A protein surface that mixes a β-strand, helices and loops poses a problem of compensation. Any backbone polar group or charged side chain that a binder covers loses its water and needs a new partner, while nonpolar side chains must meet a complementary shape. Here that surface belongs to the GDSL esterase/lipase At4g18970-like from the IRL clade, possibly a single domain of it, and the partner is a 66-residue minibinder. All structures are computed, and every effect comes from comparing predicted interfaces, without any measurement.

Target sequence: MCRNLTAELLGFDDYIPPYASASDDVILKGVNYASAAAGIREETGQQLGGRISFSGQVQNYQTTVSQVVNLLGNEDQAATYLSKCIYSIGLGSNDYLNNYFMPQFYSTGSQYTPDEYADNLIQSYTEQLKTLYNYEARKMVLFGIGQIGCSPNQLA

Starting binder: QSMLRVDVDEDNEVEIYMKDPGQPLEVHRAKSIEEAIDLLRIKPNNPNFSKAMVRLIEIYIDILSQ

Predicted starting complex, target first:
């Protein structure tokens, strides 16, 4: 069974519109940055078409922060608001299922041992978490991280 | 899918929520950042907690405790 993973950066409430369609008024209710088959690494999932990697989704979040500042008219009010939001991040498994374990499309399986690959993913993940924190994210929920560092047999 | 959530309050008290498929929700509470990290290192035998995951969780707790 393949574990379905989406990269999401959620905030706010039960309804979260996609980033591409978000307007100024809707942004304060939440924005969904999810991109199917996206990963921590920039190239993950590209064999399925264009998608937005973790770093790209964090860049989109930075734009959203600027928009929230403009809508609330005050950086301190924006910081208070953003710090109370819940951020759901579902990344990691695609870097295996749609990268490391696909030698027909990617060389990472021959380039890295499992431990080296996990270390590379964690380093990139850490940089993005620090960026989210610096842009006022405080309540983060991490999904799909159980696959990082697992052997191929454990991912079945 | 696996889920991890970490909450750090103003007094540096930590709650760690972990959910793996087919396992009950685990909630770990610590009175300090140092205690929270020590709790995570007690779990070396969890088959769903690789060394890499433990390192990520420790980094995440450290980021949140700034």
């Amino acid at each position: 069974m393949c574990r379905n993973l989406t990269a999401e950066l959620l905030g706010f409430d039960d309804y979260i519109p996609p980033y591409a369609s978000a307007s100024d008024d809707v942004i304060l209710k939440g924005v969904n940055y999810a991109s199917a088959a996206a990963g921590i690494r920039e190239e993950t999932g590209q064999q399925l078409g264009g998608r937005i990697s973790f770093s790209g989704q964090v860049q989109n979040y930075q734009t959203t922060v600027s928009q929230v500042v403009n809508l609330l008219g005050n950086e301190d009010q924006a910081a208070t608001y953003l710090s109370k939001c819940i951020y759901s991040i579902g990344l990691g498994s695609n870097d295996y299922l749609n990268n490391y374990f696909m030698p027909q499309f990617y060389s990472t399986g021959s380039q890295y041992t499992p431990d080296e690959y996990a270390d590379n993913l964690i380093q990139s993940y850490t940089e993005q978490l620090k960026t989210l924190y610096n842009y006022e994210a405080r309540k983060m929920v991490l999904f799909g991280i159980g696959q990082i560092g697992c052997s191929p047999n454990q991912l079945a | 899918q696996s889920m991890l959530r970490v909450d750090v309050d103003e007094d540096n008290e930590v709650e760690i929520y972990m959910k793996d498929p087919g396992q009950p929700l685990e909630v770990h509470r610590a009175k300090s950042i140092e205690e929270a990290i020590d709790l995570l290192r007690i779990k070396p035998n969890n088959p769903n907690f690789s060394k890499a995951m433990v390192r990520l969780i420790e980094i995440y707790i450290d980021i949140l405790s700034q």

Initially, the binder's N-terminus and first strand run along target V141 to G144, with backbone hydrogen bonds from S2 to target G144 and from L4 to target L142. Its second helix lies against the target helix spanning D119 to Y133. Changes always refer to the binder, and each variant is compared with its parent, the best design up to that point.

## Positions 1 and 48

For binding to the target, Q1->V/N48->H is predicted to be beneficial. Binder Q1 rests against target F143, whereas V1 forms a backbone hydrogen bond with target G146, and binder R55 gains packing on target I122. Position 48 has no lasting contact in either form. The terminus is thus the more plausible source, though neither change is tested alone. This variant becomes the parent.

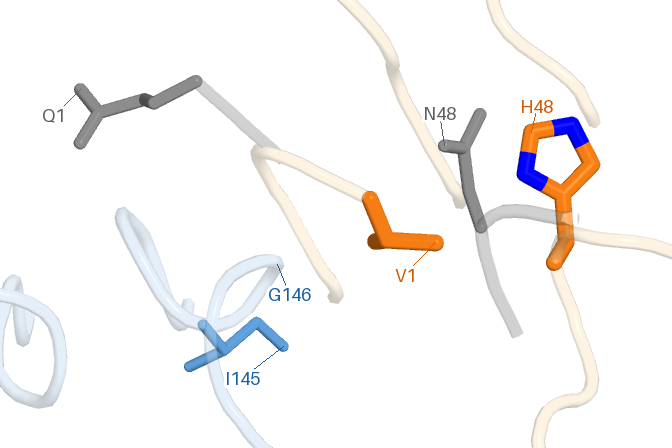
Q1->V/N48->H near target I145 and G146, with the old binder laid onto the new pose, old side chains in gray, new ones in orange and target residues in blue. Dashes in these pictures mark polar contacts in a single prediction; the text goes by what most predictions agree on, which may be fewer bonds.

## Positions 5, 52 and 60

The R5->V/A52->S/Y60->V form is predicted to grip the target far more tightly. Binder V5 packs on target V141, as arginine did. S52 gives up the alanine's contact with target I148 and only grazes G144 and I145. Binder Y60 had packed on target M140 and L142 and hydrogen-bonded to the M140 backbone, while V60 merely brushes L142.

The binder shifts. V6 now packs on target M140 and pairs with its backbone, and D7 reaches target K139, although L4 loses packing on target L142 and I145, and M53 on I145. Removing the tyrosine may free the target's strand edge for longer pairing, and valine suits a strand, but the contributions cannot be separated. All three changes are carried forward.

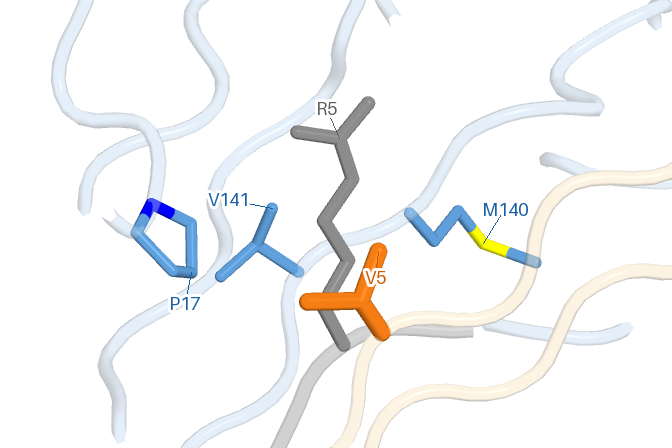
R5->V near target P17, M140 and V141, with the old binder laid onto the new pose.

## Positions 6 and 27

With V6->D/V27->Q, the modelled hold on the target loosens greatly. Binder V6 supplied both packing and backbone pairing at target M140. In a different pose, D6 instead meets target F12 and forms a salt bridge with K139. Position 27 stays off the interface. Aspartate is a poor strand former and costly to bury, which may explain why the pairing is lost. The parent stands.

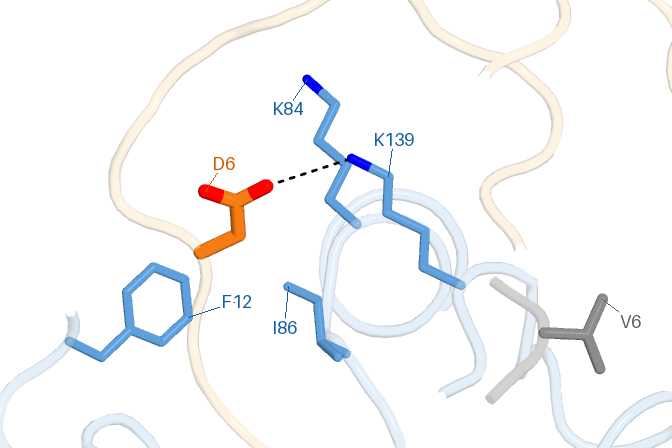
V6->D near target F12, K84, I86 and K139, with the old binder laid onto the new pose.

## Positions 7 and 27

Against the parent, D7->E/V27->K likely ties on predicted binding. Binder E7 still lies against target K139 but lacks the aspartate's salt bridge, and position 27 makes no steady contact with either side chain. The ion pair seems to add little, as is common where water competes for the charges. Neither change is kept.

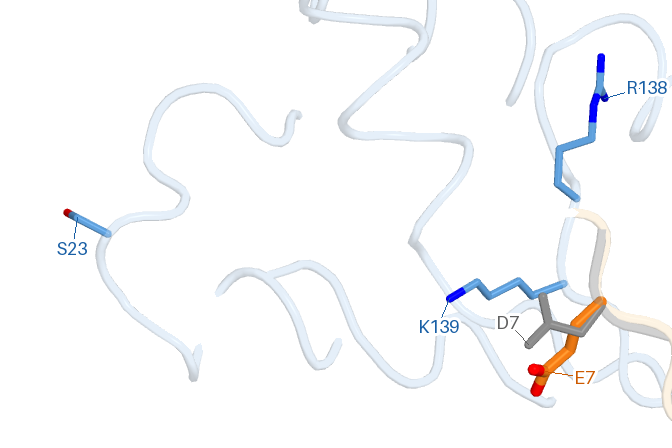
D7->E beside target S23, R138 and K139.

## Positions 7 and 25

Under D7->E/L25->R, predicted binding holds. The binder's glutamate again keeps the packing on target K139 without the salt bridge, and neither L25 nor R25 engages the target. This supports the view that the bridge is dispensable, and the parent is retained.

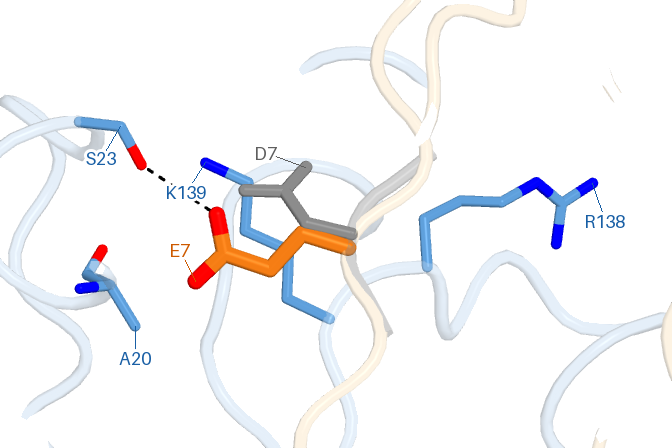
D7->E beside target A20, S23, R138 and K139.

## Positions 2, 27 and 64

S2->T/V27->A/L64->F is inconsequential for computed binding. Binder T2 keeps the backbone bond to target G144 and adds packing there, F64 meets target Y133 as leucine did, and position 27 remains uninvolved. Binder I63 gains contact with target K130, while both it and V6 lose packing on M140. The extra bulk brings no net advantage and is not adopted.

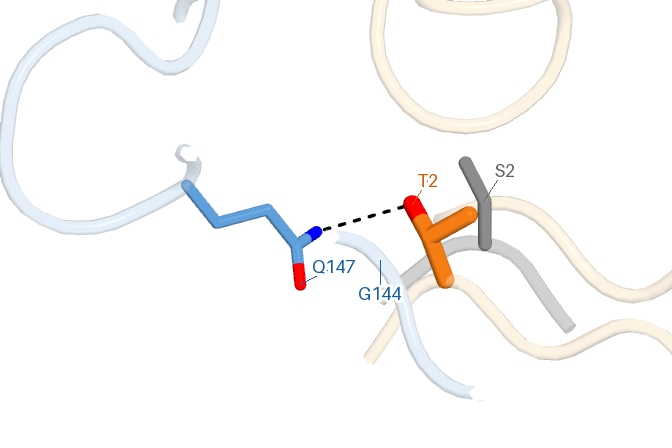
S2->T beside target G144 and Q147.

## Positions 6, 10 and 15

The V6->L/E10->Q/E15->P form is expected to grip the target much less tightly. Binder L6 preserves the backbone bond to target M140 but not the packing, and Q10 loses the glutamate's salt bridge to target K84. Binder I63 also leaves M140, although it gains target K130 and I59 gains T126. Position 15 has no steady target contact, but lies in the binder's second strand, where proline removes a backbone hydrogen-bond donor. Since the previous variant tolerated lost M140 packing, a disturbed binder sheet or the missing salt bridge may matter more. The parent stays.

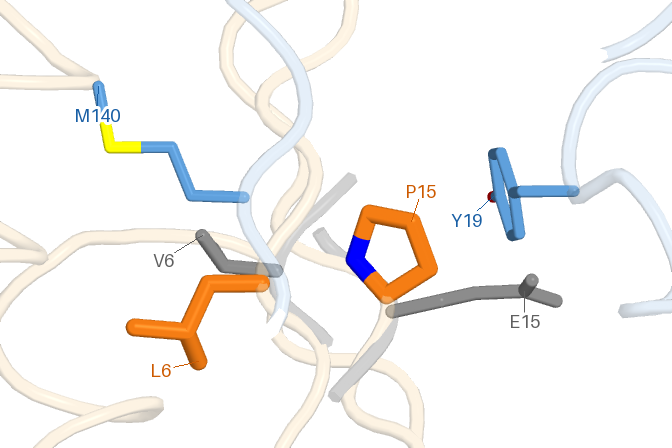
V6->L/E15->P near target Y19 and M140, with the old binder laid onto the new pose.

## Positions 4, 8 and 66

With L4->M/V8->Y/Q66->N, the predicted hold loosens. Binder positions 4 and 8 keep their backbone bonds to target L142 and R138, and Y8 adds packing on target Y133. However, binder I63 loses Y133 and M140, and V6 loses its M140 packing. The shorter N66 still touches target K130 but drops the hydrogen bond to N134. The tyrosine ring may crowd out I63, though the other changes could share the cost. The variant is set aside.

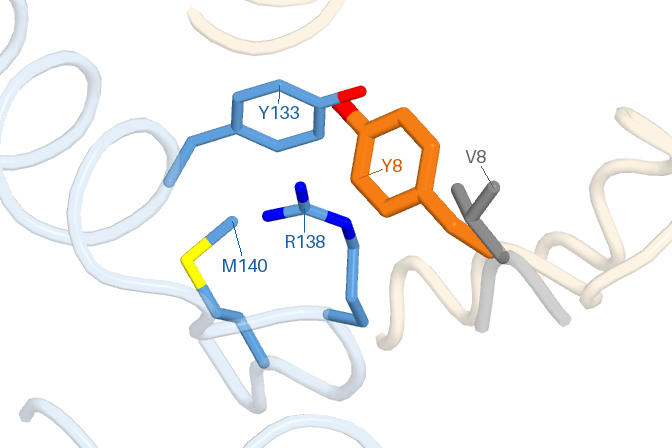
V8->Y beside target Y133, R138 and M140.

## Positions 5, 25 and 63

Against the parent, V5->P/L25->I/I63->L likely loses on predicted binding, and by a wide margin. The variant cannot be placed reliably, so its contacts are unknown. In the parent, binder V5 packs on target V141, I63 sits against target L129, Y133 and M140, and L25 is off the interface. Proline in the middle of the pairing strand is a natural suspect, but reshaping position 63 may also contribute. Nothing is carried forward.

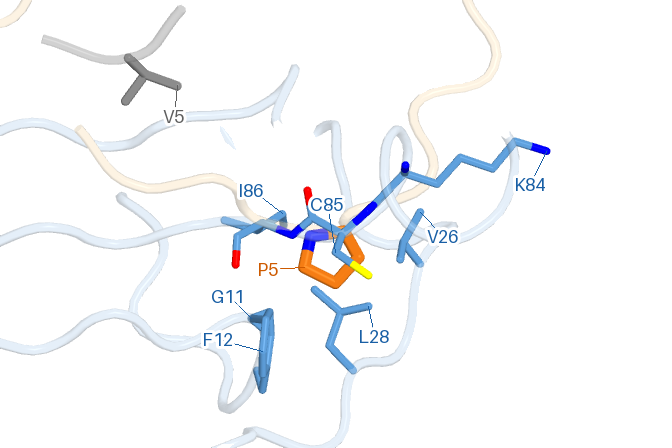
V5->P laid onto the parent's pose, with target residues including F12, V26, L28 and I86.

## Positions 55 and 64

For R55->Q/L64->T, computed binding holds. Binder Q55 loses the arginine's salt bridge to target D119 but still packs on I122, and T64 remains against target Y133. Binder V6 loses its packing on target M140. The charge at position 55 appears unnecessary, yet with no gain the parent remains.

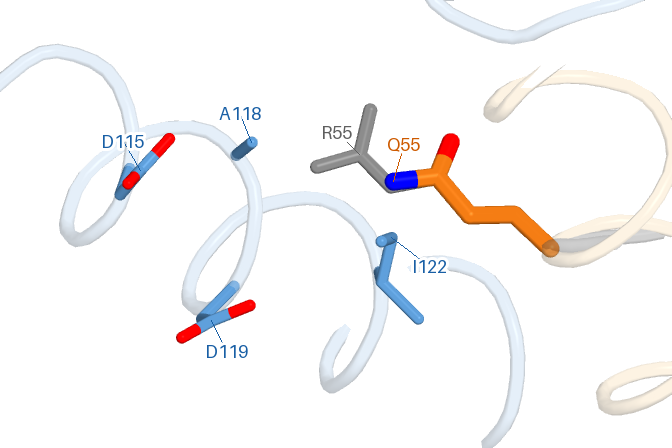
R55->Q beside target D115, A118, D119 and I122.

## Positions 2, 3 and 7

For binding to the target, S2->M/M3->L/D7->E is predicted to make little difference. Binder M2 keeps the backbone bond to target G144 and also packs on it. L3 retains target F143 but loses V141, E7 again forgoes the salt bridge to target K139, and binder L56 loses target L142 and G144. The preserved backbone bond may be why position 2 accepts such different side chains. The parent is unchanged.

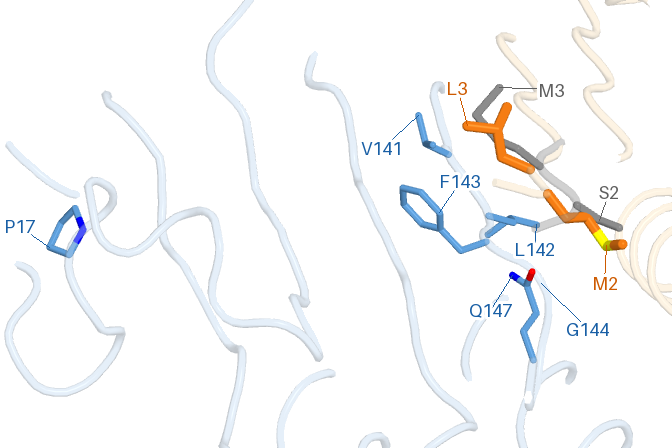
S2->M/M3->L beside target V141, L142, F143, G144 and Q147.

## Positions 1, 18 and 62

The V1->Q/M18->L/D62->S form grips the target far less tightly in the prediction. Binder V1 packed on target F143 and Q147, while Q1 keeps F143 and hydrogen-bonds to the G144 backbone. S62 loses the aspartate's packing on target T126 and K130 and its salt bridge to K130. Position 18 stays out of contact.

The pose shifts: binder L4 regains target L142 and I145 and S52 meets I148, but V6 no longer pairs with or packs on target M140, and D7 leaves K139. This resembles the early, shorter strand pairing. Losing D62 may release the helix, or Q1 may favor that arrangement. The parent stands.

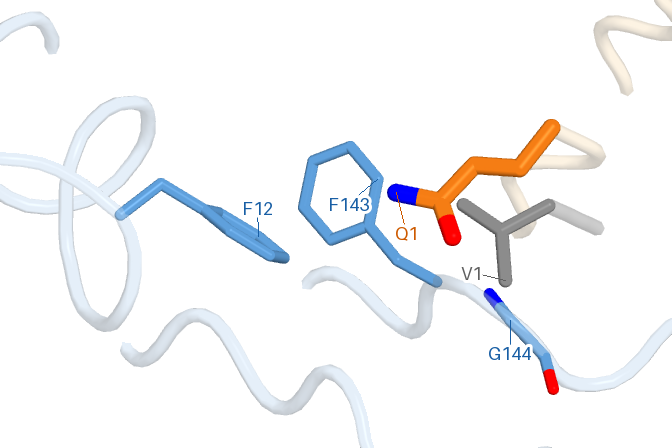
V1->Q near target F12, F143 and G144, with the old binder laid onto the new pose.

## Positions 1 and 55

With V1->H/R55->M, the modelled hold is essentially unchanged. Binder H1 keeps target Q147 but leaves F143. M55 packs on target I122 without the bridge to D119, again suggesting that the aliphatic part of arginine is sufficient here. Neither change is adopted.

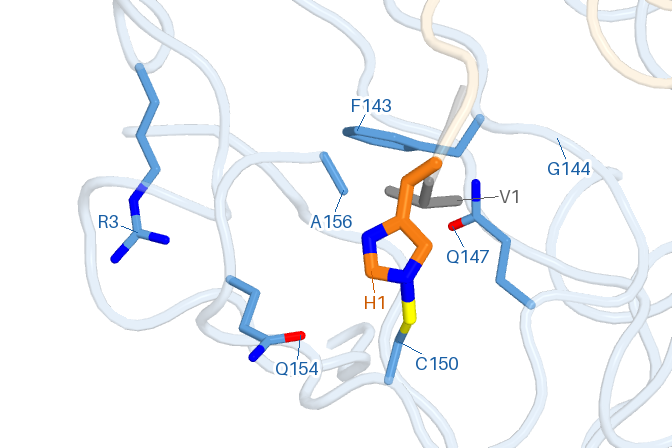
V1->H with target residues including F143, G144 and Q147.

## Positions 55, 60 and 64

Against the parent, R55->Y/V60->L/L64->V likely ties on computed binding. Binder Y55 replaces the salt bridge to target D119 with a hydrogen bond and packs on I148 as well as I122, while S52 gains a bond to the target I145 backbone. L60 loses the valine's faint contact with target L142, and V64 only skims target Y133. Gains and losses may cancel, or all may be small. The parent is kept.

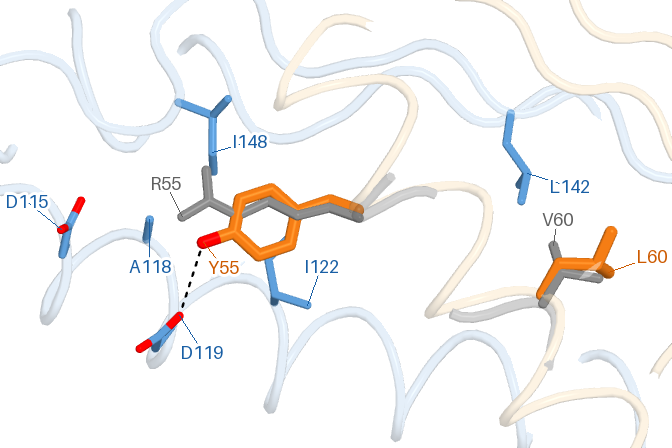
R55->Y/V60->L with target residues including D119, I122, L142 and I148.

## Positions 15, 55 and 66

Under E15->F/R55->M/Q66->Y, predicted binding worsens sharply, and no dependable pose emerges. In the parent, binder E15 has no steady target contact, R55 meets target D119 and I122, and Q66 packs on target K130 and hydrogen-bonds to N134. Because R55->M was tolerated earlier, suspicion falls on the aromatic replacements, although no contacts are available to distinguish them. The variant is dropped.

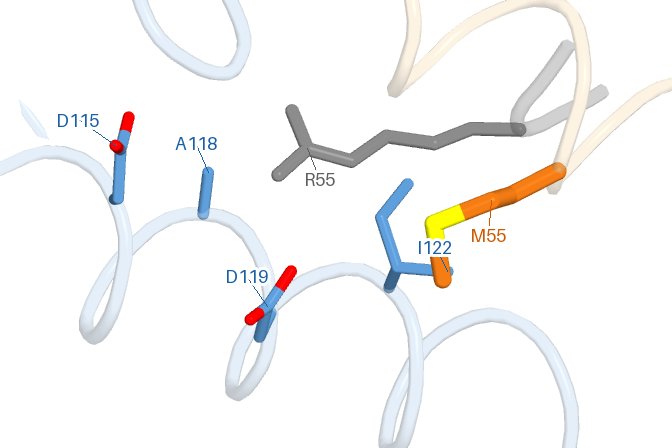
R55->M with target D115, A118, D119 and I122.

## Positions 7 and 8

D7->E/V8->Q is predicted to be inconsequential for binding. Binder Q8 keeps the valine's packing and backbone bond at target R138, and both packs on and hydrogen-bonds to Y133. E7 lacks the bridge to target K139, and V6 loses packing on target M140. Unlike the Y8 variant, this one leaves binder I63 in contact with target Y133, perhaps because glutamine is slimmer and more flexible. The parent stays.

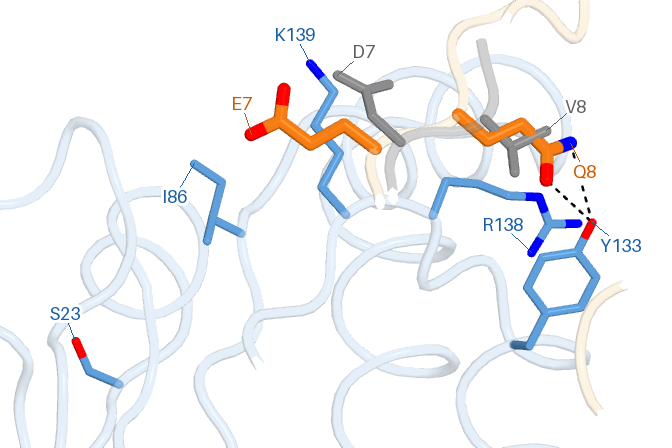
V8->Q/D7->E beside target S23, I86, Y133, R138 and K139.

## Positions 1 and 4

The V1->S/L4->I form is expected to grip the target about as tightly as the parent. Binder S1 loses the valine's packing on target Q147 and scarcely reaches F143. I4 keeps the backbone bond to target L142 and adds packing on it. The terminal side chain may matter little in this pose, or the isoleucine may compensate. The pair is not retained.

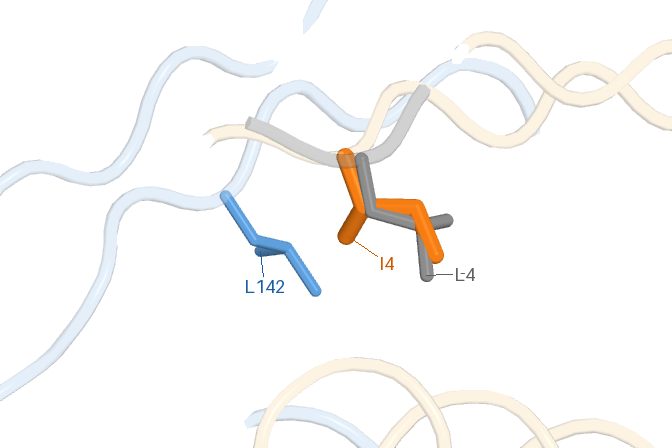
L4->I beside target L142.

## Positions 1 and 59

With V1->S/I59->T, the predicted hold tightens. Binder S1 again only brushes target F143. Binder I59 packed on target I122 and Y125, whereas T59 packs on and hydrogen-bonds to target T126. Binder S52 gains packing on target G144 and a bond to the I145 backbone, although D62 comes near the like charge of target E127. Since V1->S brought no gain alongside L4->I, the threonine is the likelier source, perhaps because its smaller, polar side chain seats the helix better. Both changes are kept.

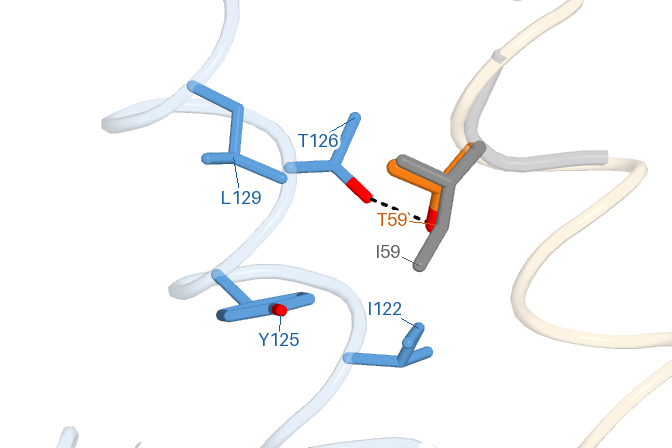
I59->T beside target I122, Y125, T126 and L129.

## The resulting design

This last variant is the best overall, with a confidently modelled interface and predicted binding far better than at the start. It differs from the starting binder by Q1->S/R5->V/N48->H/A52->S/I59->T/Y60->V.

Final binder: SSMLVVDVDEDNEVEIYMKDPGQPLEVHRAKSIEEAIDLLRIKPNNPHFSKSMVRLIETVIDILSQ

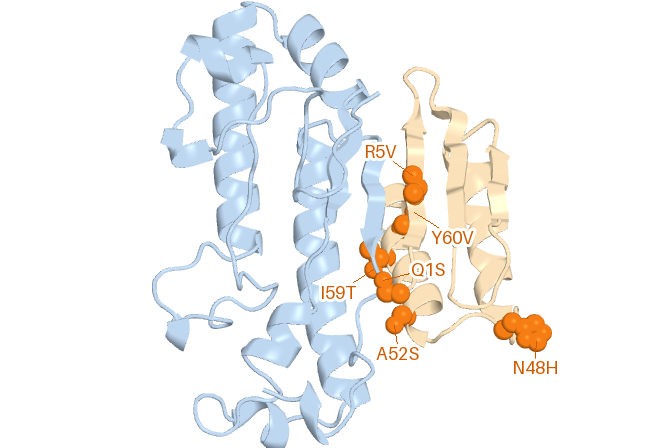
The whole final complex, with the target in pale blue, the binder in pale orange and the side chains that differ from the start as orange spheres.

The predictions favor, above all, an extended binder strand whose positions 2, 4, 6 and 8 pair through the backbone with target G144, L142, M140 and R138. Nonpolar side chains suit binder positions 3 and 5, against target V141 and F143, and valine suits position 6, against M140. Along the binder helix, they favor serine at 52 near the target I145 backbone, leucine at 56 over L142 to G144, threonine at 59 facing T126, and a modest aliphatic residue at 60. Binder I63, set against target L129, K130, Y133 and M140, is worth preserving, as are D62 and Q66, the partners of target K130 and N134.

Binder positions 2, 55 and 64 accept varied side chains, and the salt bridges to target D119 and K139 appear optional. The changes to avoid are proline in the binder's strands, aspartate at 6, aromatic rings at 8, 15 or 66, and loss of the acid at 62. Each accompanies weaker predicted binding, though always together with other changes, so these cautions remain inferences.